User: How does this antibody Fv sit on its target, a helix-turn-helix type 11 domain-containing protein from Nostocaceae?

Target: MTQVNCSTEVRERTEIIISSDMISLYEKQFSRQEVAKELNISVRTLTRYLEFAIGLIPDLSVYVDEFGTLNRRRIDSCHVEYLREVTDLLKNFSKERVISILTRKYSPIEND

Starting design: VH: EVQLQQSGPELVKPGASVKMSCKASGYNFTIFMMHWVKQKPGQGLEWIGYIYPLEDYTKYNEKFKGKATLTSDKSSSTAYMELSSLTSEDSAVYYCARFYVKNYWGQGTLVTVSA VL: DIVMTQSPATLSVTPGDRVSLSCRASQSVGSYLHWYRQKSHESPRLLIKYASTLASGIPSRFSGSGSGSDFTLSINSVEPEDVGVYYCQNSYQDTYTFGSGTKLEIK

Structure prediction before any mutation:
């Protein structure tokens, strides 16, 4: 059974009127190969970006355990946009600047 | 098992510096921010700042800029804090803490600044 | 600078009492507000995250409410083990400010 783990806050902050096609996208999960292709990066680069982003974006904590081990969970569709944001920011800014932007926006603290 | 083990108590003179450590074990040290928190005897908690070891990125509470310096050594999974120009106001217990994915605290390092 | 003000400073209660602890932020922090308890001679322990979400392993008698600048921690039936100092902490915009603390005592 596949479960969508997108936060309600992500959906509620979106001012977009959600069609049936967009609802289907929010419920979908993607392989890391599929996400890497969508973002036009290698799977290796996606893994590095996910590792980088996990410490900065709380919703991405579902992909890591408390010991810092990345799991093999398929990527929830709404989380692809976090990874797109990270990818785009890293193309245009230093890592230091990207950390500042993301931490100010997401304010990371404990997730279970 | 995740543990944050801090260095032992320090008795120091005004005007000196002190450097304390926080050794992380049981997890991937580099991908989690390490925070530092001050607590004067019988008083509340005061956030000092954090280091993100993956990128050696630091952020400080403005009150502690120039007072505290945060560093880390990824090869030993150890975070460090140095306090400079010590005064009696710096006498406190200092905690290291990981707030993210799960909340973990060190046992604290007591610093006593005595003339 | 966000100042976190907690009231009352000390609260003396009888086991079984329902209590409420207040935390006020000097400006809105949205839901980026967390609650800790520190028992004597121990490190702080997270109780509530993001204003109202119970942290793992925390008894259901604890609850949190509020948003913006006014927050409340509630204990619906105080137990003797709940003695300690309670701190709120904001994490708004990557700053981490603790409140002044509320000491909970048993009469």
């Amino acid at each position: 059974m596949t479960q969508v783990n997108c936060s309600t806050e992500v959906r509620e902050r979106t001012e977009i009127i959600i069609s049936s096609d967009m609802i289907s996208l929010y419920e979908k999960q993607f392989s890391r190969q599929e996400v890497a292709k969508e973002l036009n990066i290698s799977v290796r680069t996606l893994t590095r970006y996910l590792e980088f982003a996990i410490g900065l974006i709380p919703d991405l904590s579902v992909y890591v355990d408390e010991f810092g081990t990345l799991n093999r969970r398929r990527i929830d569709s709404c989380h692809v946009e976090y990874l797109r944001e990270v990818t785009d920011l890293l193309k245009n800014f230093s890592k230091e600047r990207v950390i500042s932007i993301l931490t100010r926006k997401y304010s990371p603290i404990e997730n279970d | 098992e995740v543990q944050l083990q801090q260095s032992g108590p320090e008795l120091v003179k005004p005007g000196a510096s002190v450097k304390m450590s926080c050794k992380a074990s049981g997890y991937n040290f580099t991908i989690f921010m390490m925070h530092w928190v001050k607590q004067k005897p019988g008083q509340g908690l005061e956030w000092i700042g954090y280091i993100y070891p993956l990128e050696d990125y630091t952020k400080y509470n403005e009150k502690f800029k120039g007072k505290a310096t945060l560093t880390s050594d990824k090869s030993s999974s150890t975070a460090y804090m140095e306090l400079s120009s010590l005064t009696s106001e710096d006498s406190a217990v200092y905690y290291c803490a990981r707030f993210y994915v799960k909340n973990y605290w060190g046992q604290g390092t007591l610093v006593t600044v005595s003339a | 600078d966000i100042v976190m003000t907690q009231s009352p400073a000390t609260l003396s209660v009888t086991p079984g009492d329902r209590v409420s602890l207040s935390c006020r932020a000097s400006q809105s922090v949205g839901s980026y507000l967390h609650w800790y308890r520190q028992k004597s001679h121990e490190s702080p322990r997270l109780l509530i995250k993001y204003a109202s979400t119970l942290a793992s392993g925390i008894p259901s008698r604890f609850s949190g409410s509020g948003s913006g600048s006014d927050f409340t921690l509630s204990i619906n039936s105080v137990e003797p083990e709940d003695v300690g100092v309670y701190y709120c902490q904001n994490s708004y915009q990557d700053t981490y400010t603790f409140g002044s603390g509320t000491k909970l005592e048993i009469k």

Expert: All structures and outcomes here are computed, and none comes from an assay. H: and L: mark the antibody's heavy and light chains, each numbered sequentially; unprefixed residues are the target's.

CDR-H1 lies against the loop at Phe67 and Gly68, and CDR-H2 against helical Phe52, Lys95 and Ile99. CDR-H3 reaches Glu66 and the backbone around Ile54, and joins the light chain in holding the tail, Ser107 to Asp112.

User: What does H:F99W do?

Expert: Predicted affinity increases, and this mutant becomes the parent sequence. Like phenylalanine, tryptophan at this CDR-H3 position packs against Ile109 and makes a backbone hydrogen bond with Glu110. The larger ring may fill the space better, though the contacts are unchanged.

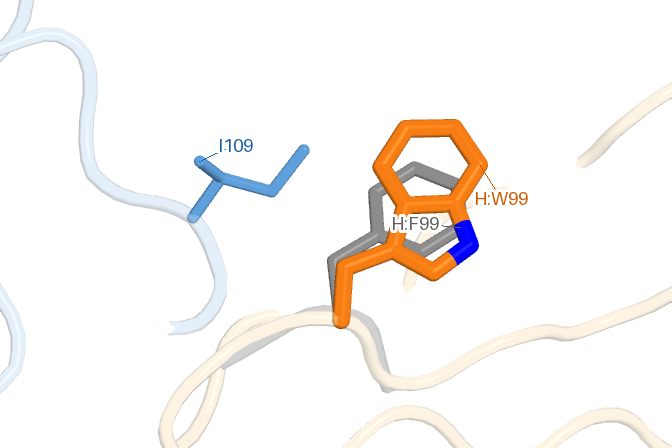
H:F99W beside Ile109, with the old side chain gray, the new one orange and target residues blue. Only one of the repeated predictions is pictured each time, with dashes for its possible hydrogen bonds; the text counts only contacts that most of the models share.

User: And H:Y104F with L:Q93W?

Expert: The pair scores below the parent sequence. Without its hydroxyl, H:Phe104 loses the hydrogen bond to Glu66. In CDR-L3, L:Trp93 rests against Arg104, giving up a backbone hydrogen bond to Ser107. Either loss could be responsible.

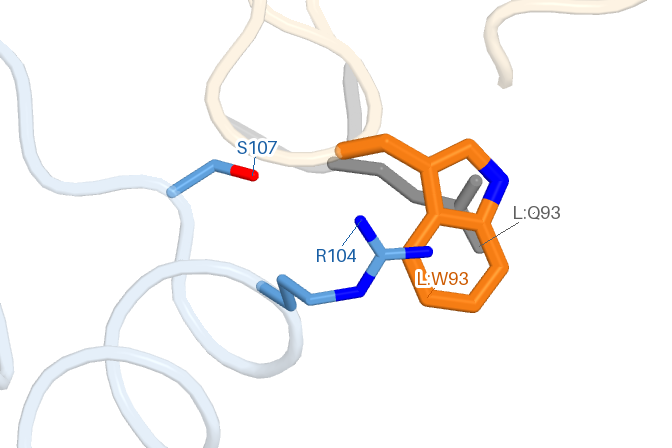
L:Q93W with Arg104 and Ser107.

User: What about H:W99Y?

Expert: It is predicted to bind more weakly. Tyrosine still contacts Ile109 but loses the backbone bond with Glu110, which both less polar rings make. New hydrogen bonds from H:Val101 to Asn111 and L:Tyr50 to Ile109 apparently cannot compensate.

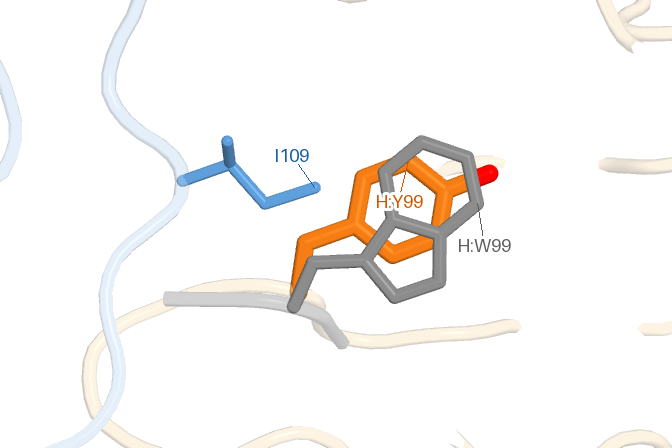
H:W99Y beside Ile109.

User: How does H:Y100H fare?

Expert: Predicted affinity decreases. In CDR-H3, H:Tyr100 hydrogen-bonds to the backbones of Ile54 and Ile57 while contacting Gly55, Pro58, Ser61, Pro108 and Ile109. Histidine keeps only the Ile54 bond, Gly55 and Pro58, and seems too short to bridge helix and tail.

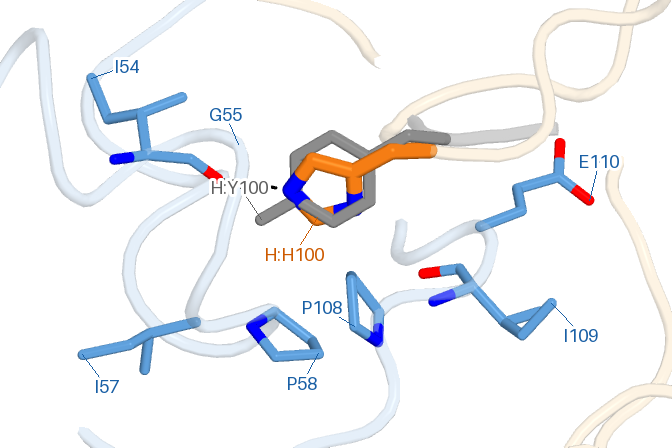
H:Y100H among Ile54, Ile57, Pro58, Pro108 and Ile109.

User: What happens with H:E55R and L:D94E?

Expert: This mutant scores far below the parent sequence. In CDR-H2, the salt bridge from H:Glu55 to Lys95 gives way to neighboring positive charges, and H:Tyr52 loses its bond to Phe52. L:Glu94 retains aspartate's bonds to Thr103 and Ser107. Repulsion is the likelier cause, although neither replacement is isolated.

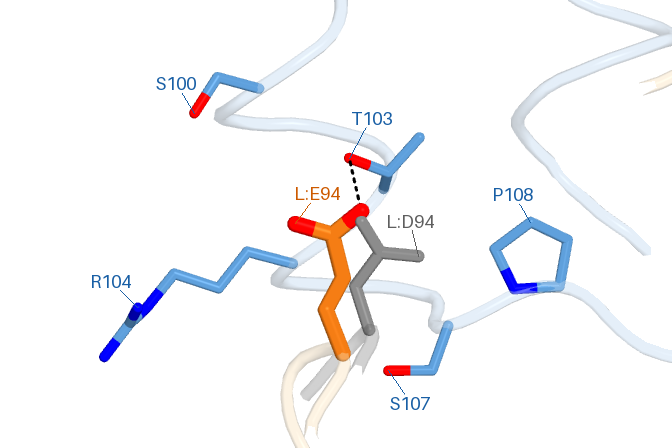
L:D94E near Thr103, Arg104 and Ser107.

User: And H:R98H?

Expert: It is computed to be strongly unfavorable. H:Arg98, at the base of CDR-H3, hydrogen-bonds to the Glu66 backbone. With the shorter histidine, the complex cannot be placed reliably, so the cause is uncertain.

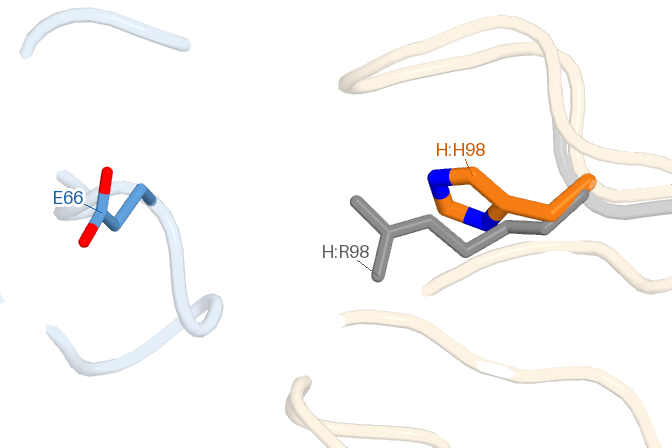
H:R98H near Glu66.

User: Does the framework replacement L:K49G matter?

Expert: Yes, the mutant is predicted to bind more weakly. L:Lys49 lies against Glu110 and forms a salt bridge with Asp112. Glycine makes no lasting contact, suggesting that this acidic tail benefits from a positive partner.

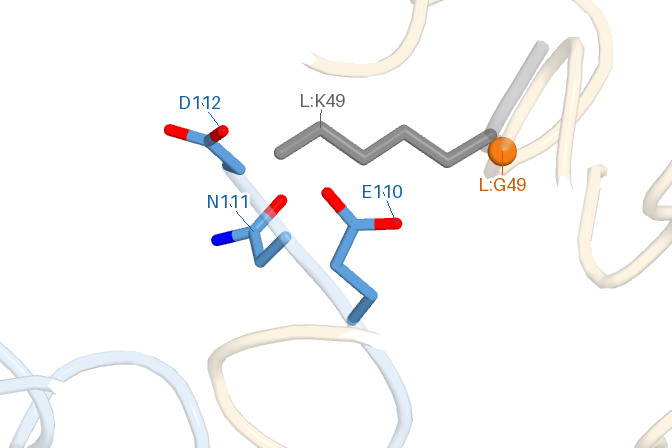
L:K49G beside Glu110, Asn111 and Asp112.

User: What does H:M33E do?

Expert: Predicted affinity decreases sharply. H:Met33 in CDR-H1 packs against Pro108, whereas the glutamate mutant has no dependable modelled arrangement. Burying a charge beside the nonpolar proline is plausibly costly.

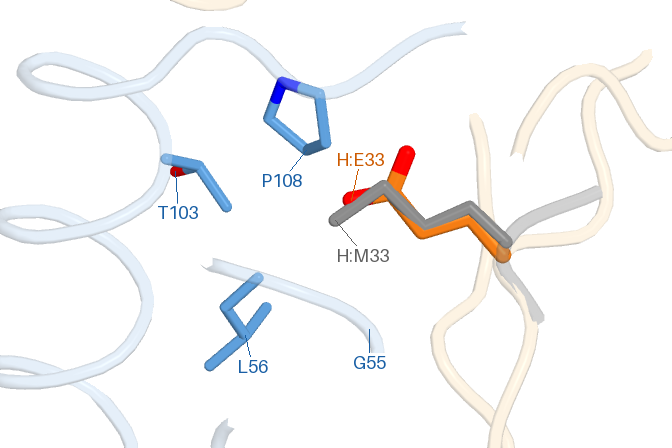
H:M33E near Leu56, Thr103 and Pro108.

User: How about H:K102E?

Expert: It scores far below the parent sequence. H:Lys102 in CDR-H3 forms a salt bridge with Glu66. Glutamate instead brings a negative charge close to both Glu66 and Glu110, probably turning attraction into repulsion.

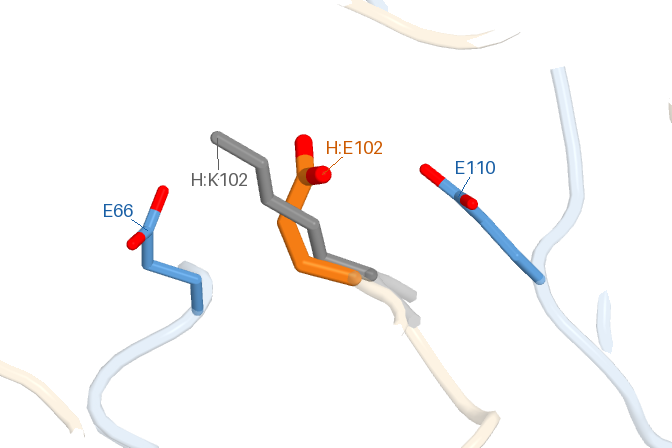
H:K102E with Glu66 and Glu110.

User: And H:D56G together with L:S91T?

Expert: The combination is computed to be unfavorable. Neither residue at H:56 holds a target contact. In CDR-L3, L:Thr91 keeps serine's backbone bond to Ser107 and adds packing against Ile109, while L:Leu46 loses Glu110. These changes do not clearly explain the result.

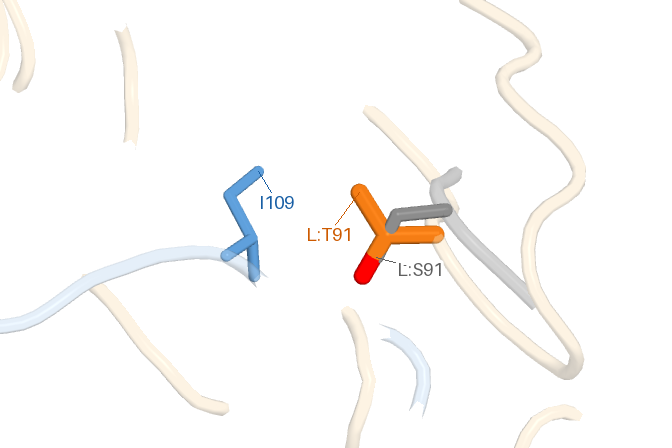
L:S91T beside Ile109.

User: What comes of H:Y57L with L:Y32K?

Expert: This mutant is predicted to bind much more weakly. H:Leu57 in CDR-H2 still meets Glu96 and Ile99. In CDR-L1, L:Lys32 exchanges tyrosine's packing on Ser107 for a bond to the Lys105 backbone. H:Tyr52 and H:Glu55 lose contacts with Phe52, hinting at a shifted interface, but either replacement could cause that.

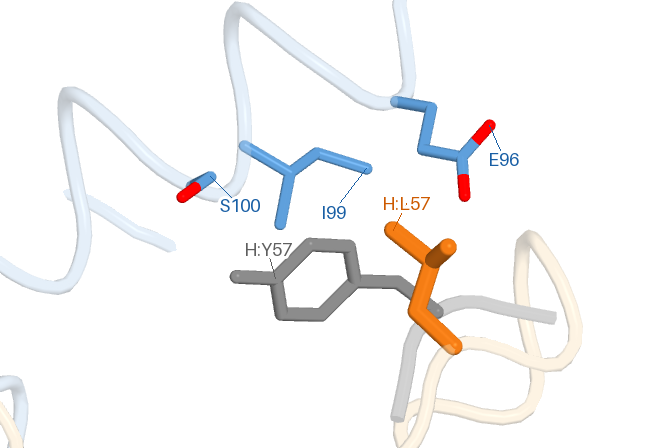
H:Y57L near Glu96, Ile99 and Ser100.

User: What about L:D94Q?

Expert: Predicted affinity decreases greatly. Glutamine still touches Thr103, but aspartate's hydrogen bond to it disappears, as does the backbone bond to Ser107. The longer, neutral side chain may unsettle how CDR-L3 meets the tail.

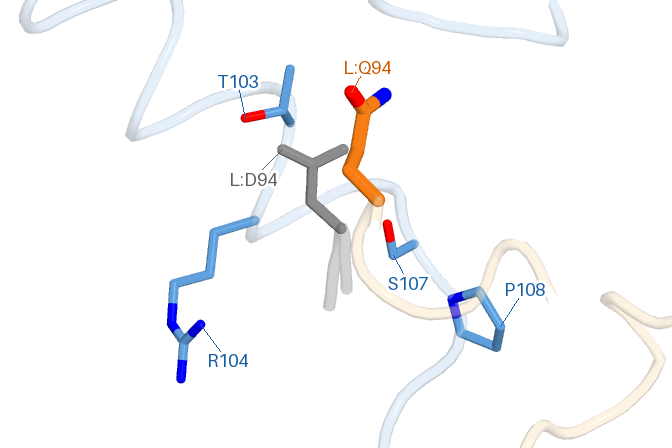
L:D94Q near Thr103, Arg104 and Ser107.

User: And L:K49R combined with L:D94Q?

Expert: Together they score far below the parent sequence. L:Arg49 preserves the Asp112 salt bridge and adds contact with Asn111. L:Gln94 bonds to the Thr103 backbone but again misses Ser107. Since L:D94Q alone fares similarly, it probably accounts for the drop.

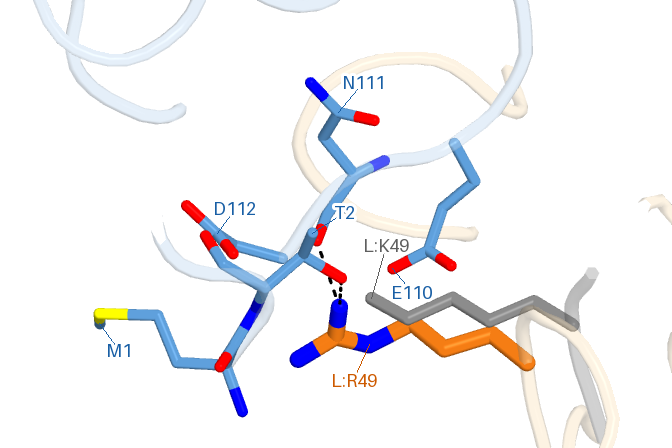
L:K49R beside Glu110, Asn111 and Asp112.

User: How does H:Y57N fare?

Expert: It is computed to be highly unfavorable, and how the mutant sits is unclear. Small, polar asparagine probably cannot replace the broad ring that covers Glu96 and Ile99.

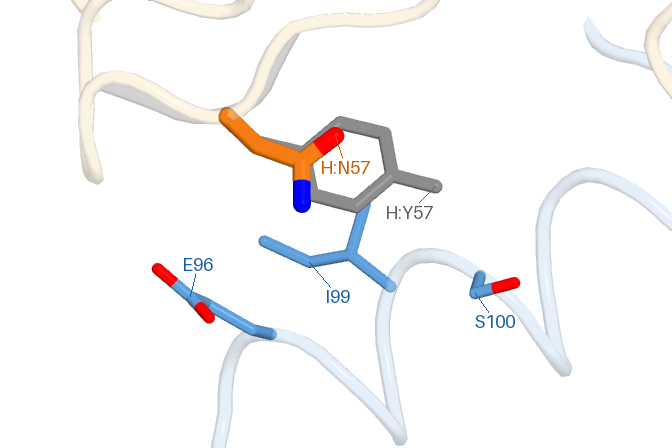
H:Y57N near Glu96, Ile99 and Ser100.

User: What does H:G26L do?

Expert: Predicted affinity is essentially unchanged, so glycine stays. Both residues only graze Phe67, suggesting that extra bulk at this edge of CDR-H1 finds little to grip.

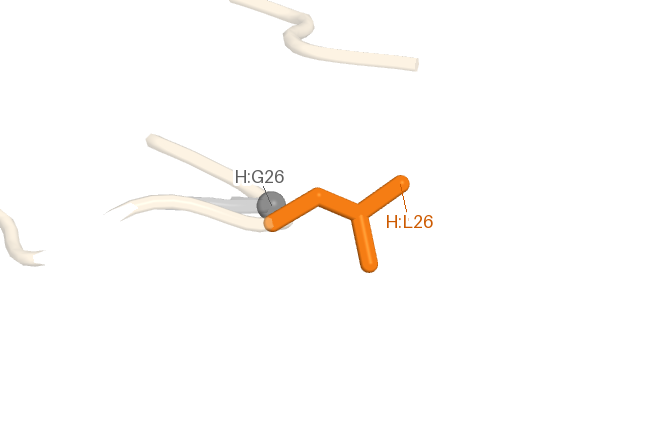
H:G26L, with no target residue close enough to draw.

User: And L:S91N with L:D94G?

Expert: The pair scores above the parent sequence and replaces it. L:Asn91 keeps the backbone bond to Ser107 and adds packing against Ile109. L:Gly94 gives up Thr103 but, unlike glutamine, retains its backbone bond to Ser107. L:Tyr50 also gains a bond to the Glu110 backbone. Holding Ser107 may therefore matter more than holding Thr103. Neither replacement can be credited alone, and L:Thr91 also reaches Ile109 in a lower-scoring mutant.

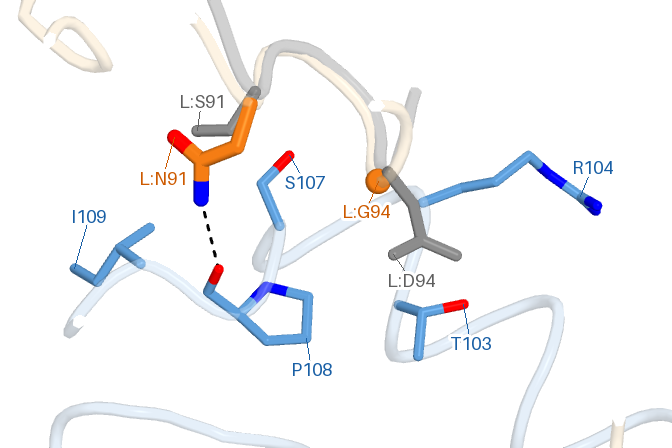
L:S91N and L:D94G near Thr103, Ser107, Pro108 and Ile109.

User: What happens with H:V101P?

Expert: It is predicted to bind more tightly and is carried forward. Valine packs against Glu66, while proline only brushes Ser61, Glu110 and Asn111. However, H:Lys102 gains a salt bridge with Glu110, and H:Asn103 a backbone hydrogen bond to it. Proline's rigidity may steer CDR-H3 toward the tail, outweighing losses that include the bonds from H:Tyr104 to Glu66 and L:Tyr50 to Glu110.

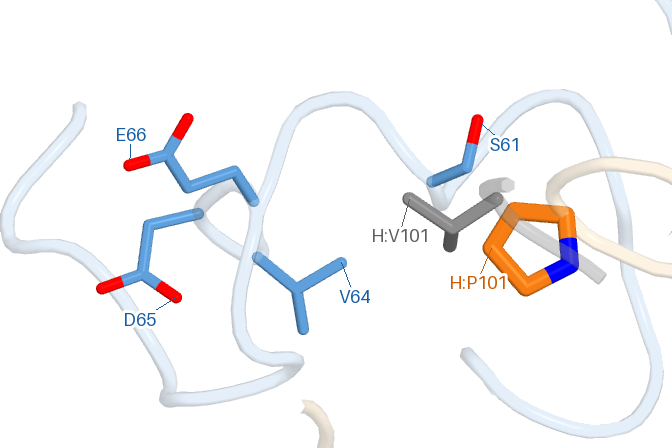
H:V101P near Ser61, Val64 and Glu66.

User: How about H:Y27M?

Expert: It scores about level with the parent sequence and is not kept. Either side chain at this CDR-H1 position merely skims Phe67. Elsewhere, added packing against Val64, Phe52 and Ile109 may offset the loss of the salt bridge from H:Lys102 to Glu110.

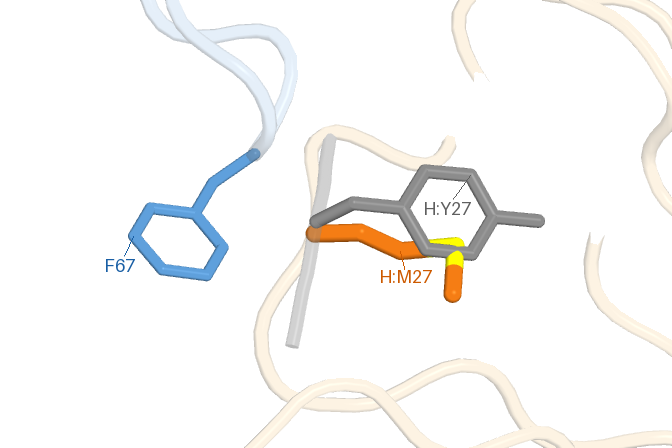
H:Y27M beside Phe67.

User: Which design is best overall?

Expert: The one carrying H:F99W, H:V101P, L:S91N and L:D94G. It is predicted to bind far more tightly than the starting design, with a confidently modelled interface.

Final design: VH: EVQLQQSGPELVKPGASVKMSCKASGYNFTIFMMHWVKQKPGQGLEWIGYIYPLEDYTKYNEKFKGKATLTSDKSSSTAYMELSSLTSEDSAVYYCARWYPKNYWGQGTLVTVSA VL: DIVMTQSPATLSVTPGDRVSLSCRASQSVGSYLHWYRQKSHESPRLLIKYASTLASGIPSRFSGSGSGSDFTLSINSVEPEDVGVYYCQNNYQGTYTFGSGTKLEIK

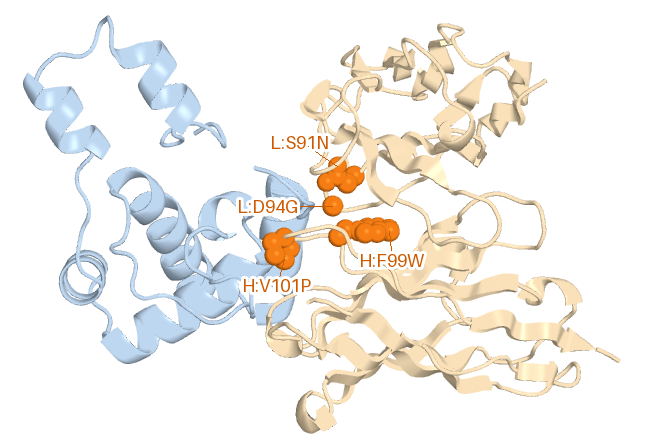
The final complex, with the target pale blue, the binder pale orange and side chains that differ from the start as orange spheres.

User: So what does this target want from a binder?

Expert: The predictions favor a close hold on the tail. Ser107 takes hydrogen bonds from L:Asn91 and the L:Gly94 backbone, Pro108 suits nonpolar H:Met33, and the Glu110 backbone pairs with that of H:Trp99. The acidic Glu110 and Asp112 call for positive side chains at H:102 and L:49, with proline at H:101 apparently helping to orient CDR-H3.

On the helices, they favor tyrosine at H:100 to link Ile54 and Ile57 with the tail, tyrosine at H:57 over Glu96 and Ile99, and probably an acid at H:55 facing Lys95. Arginine at H:98 is worth keeping, although its Glu66 bond is absent from the final model. The replacements at H:26 and H:27 make little difference.

They argue against like charges facing each other, an acid beside Pro108, smaller residues at H:57 or H:100, tyrosine at H:99 and glutamine at L:94.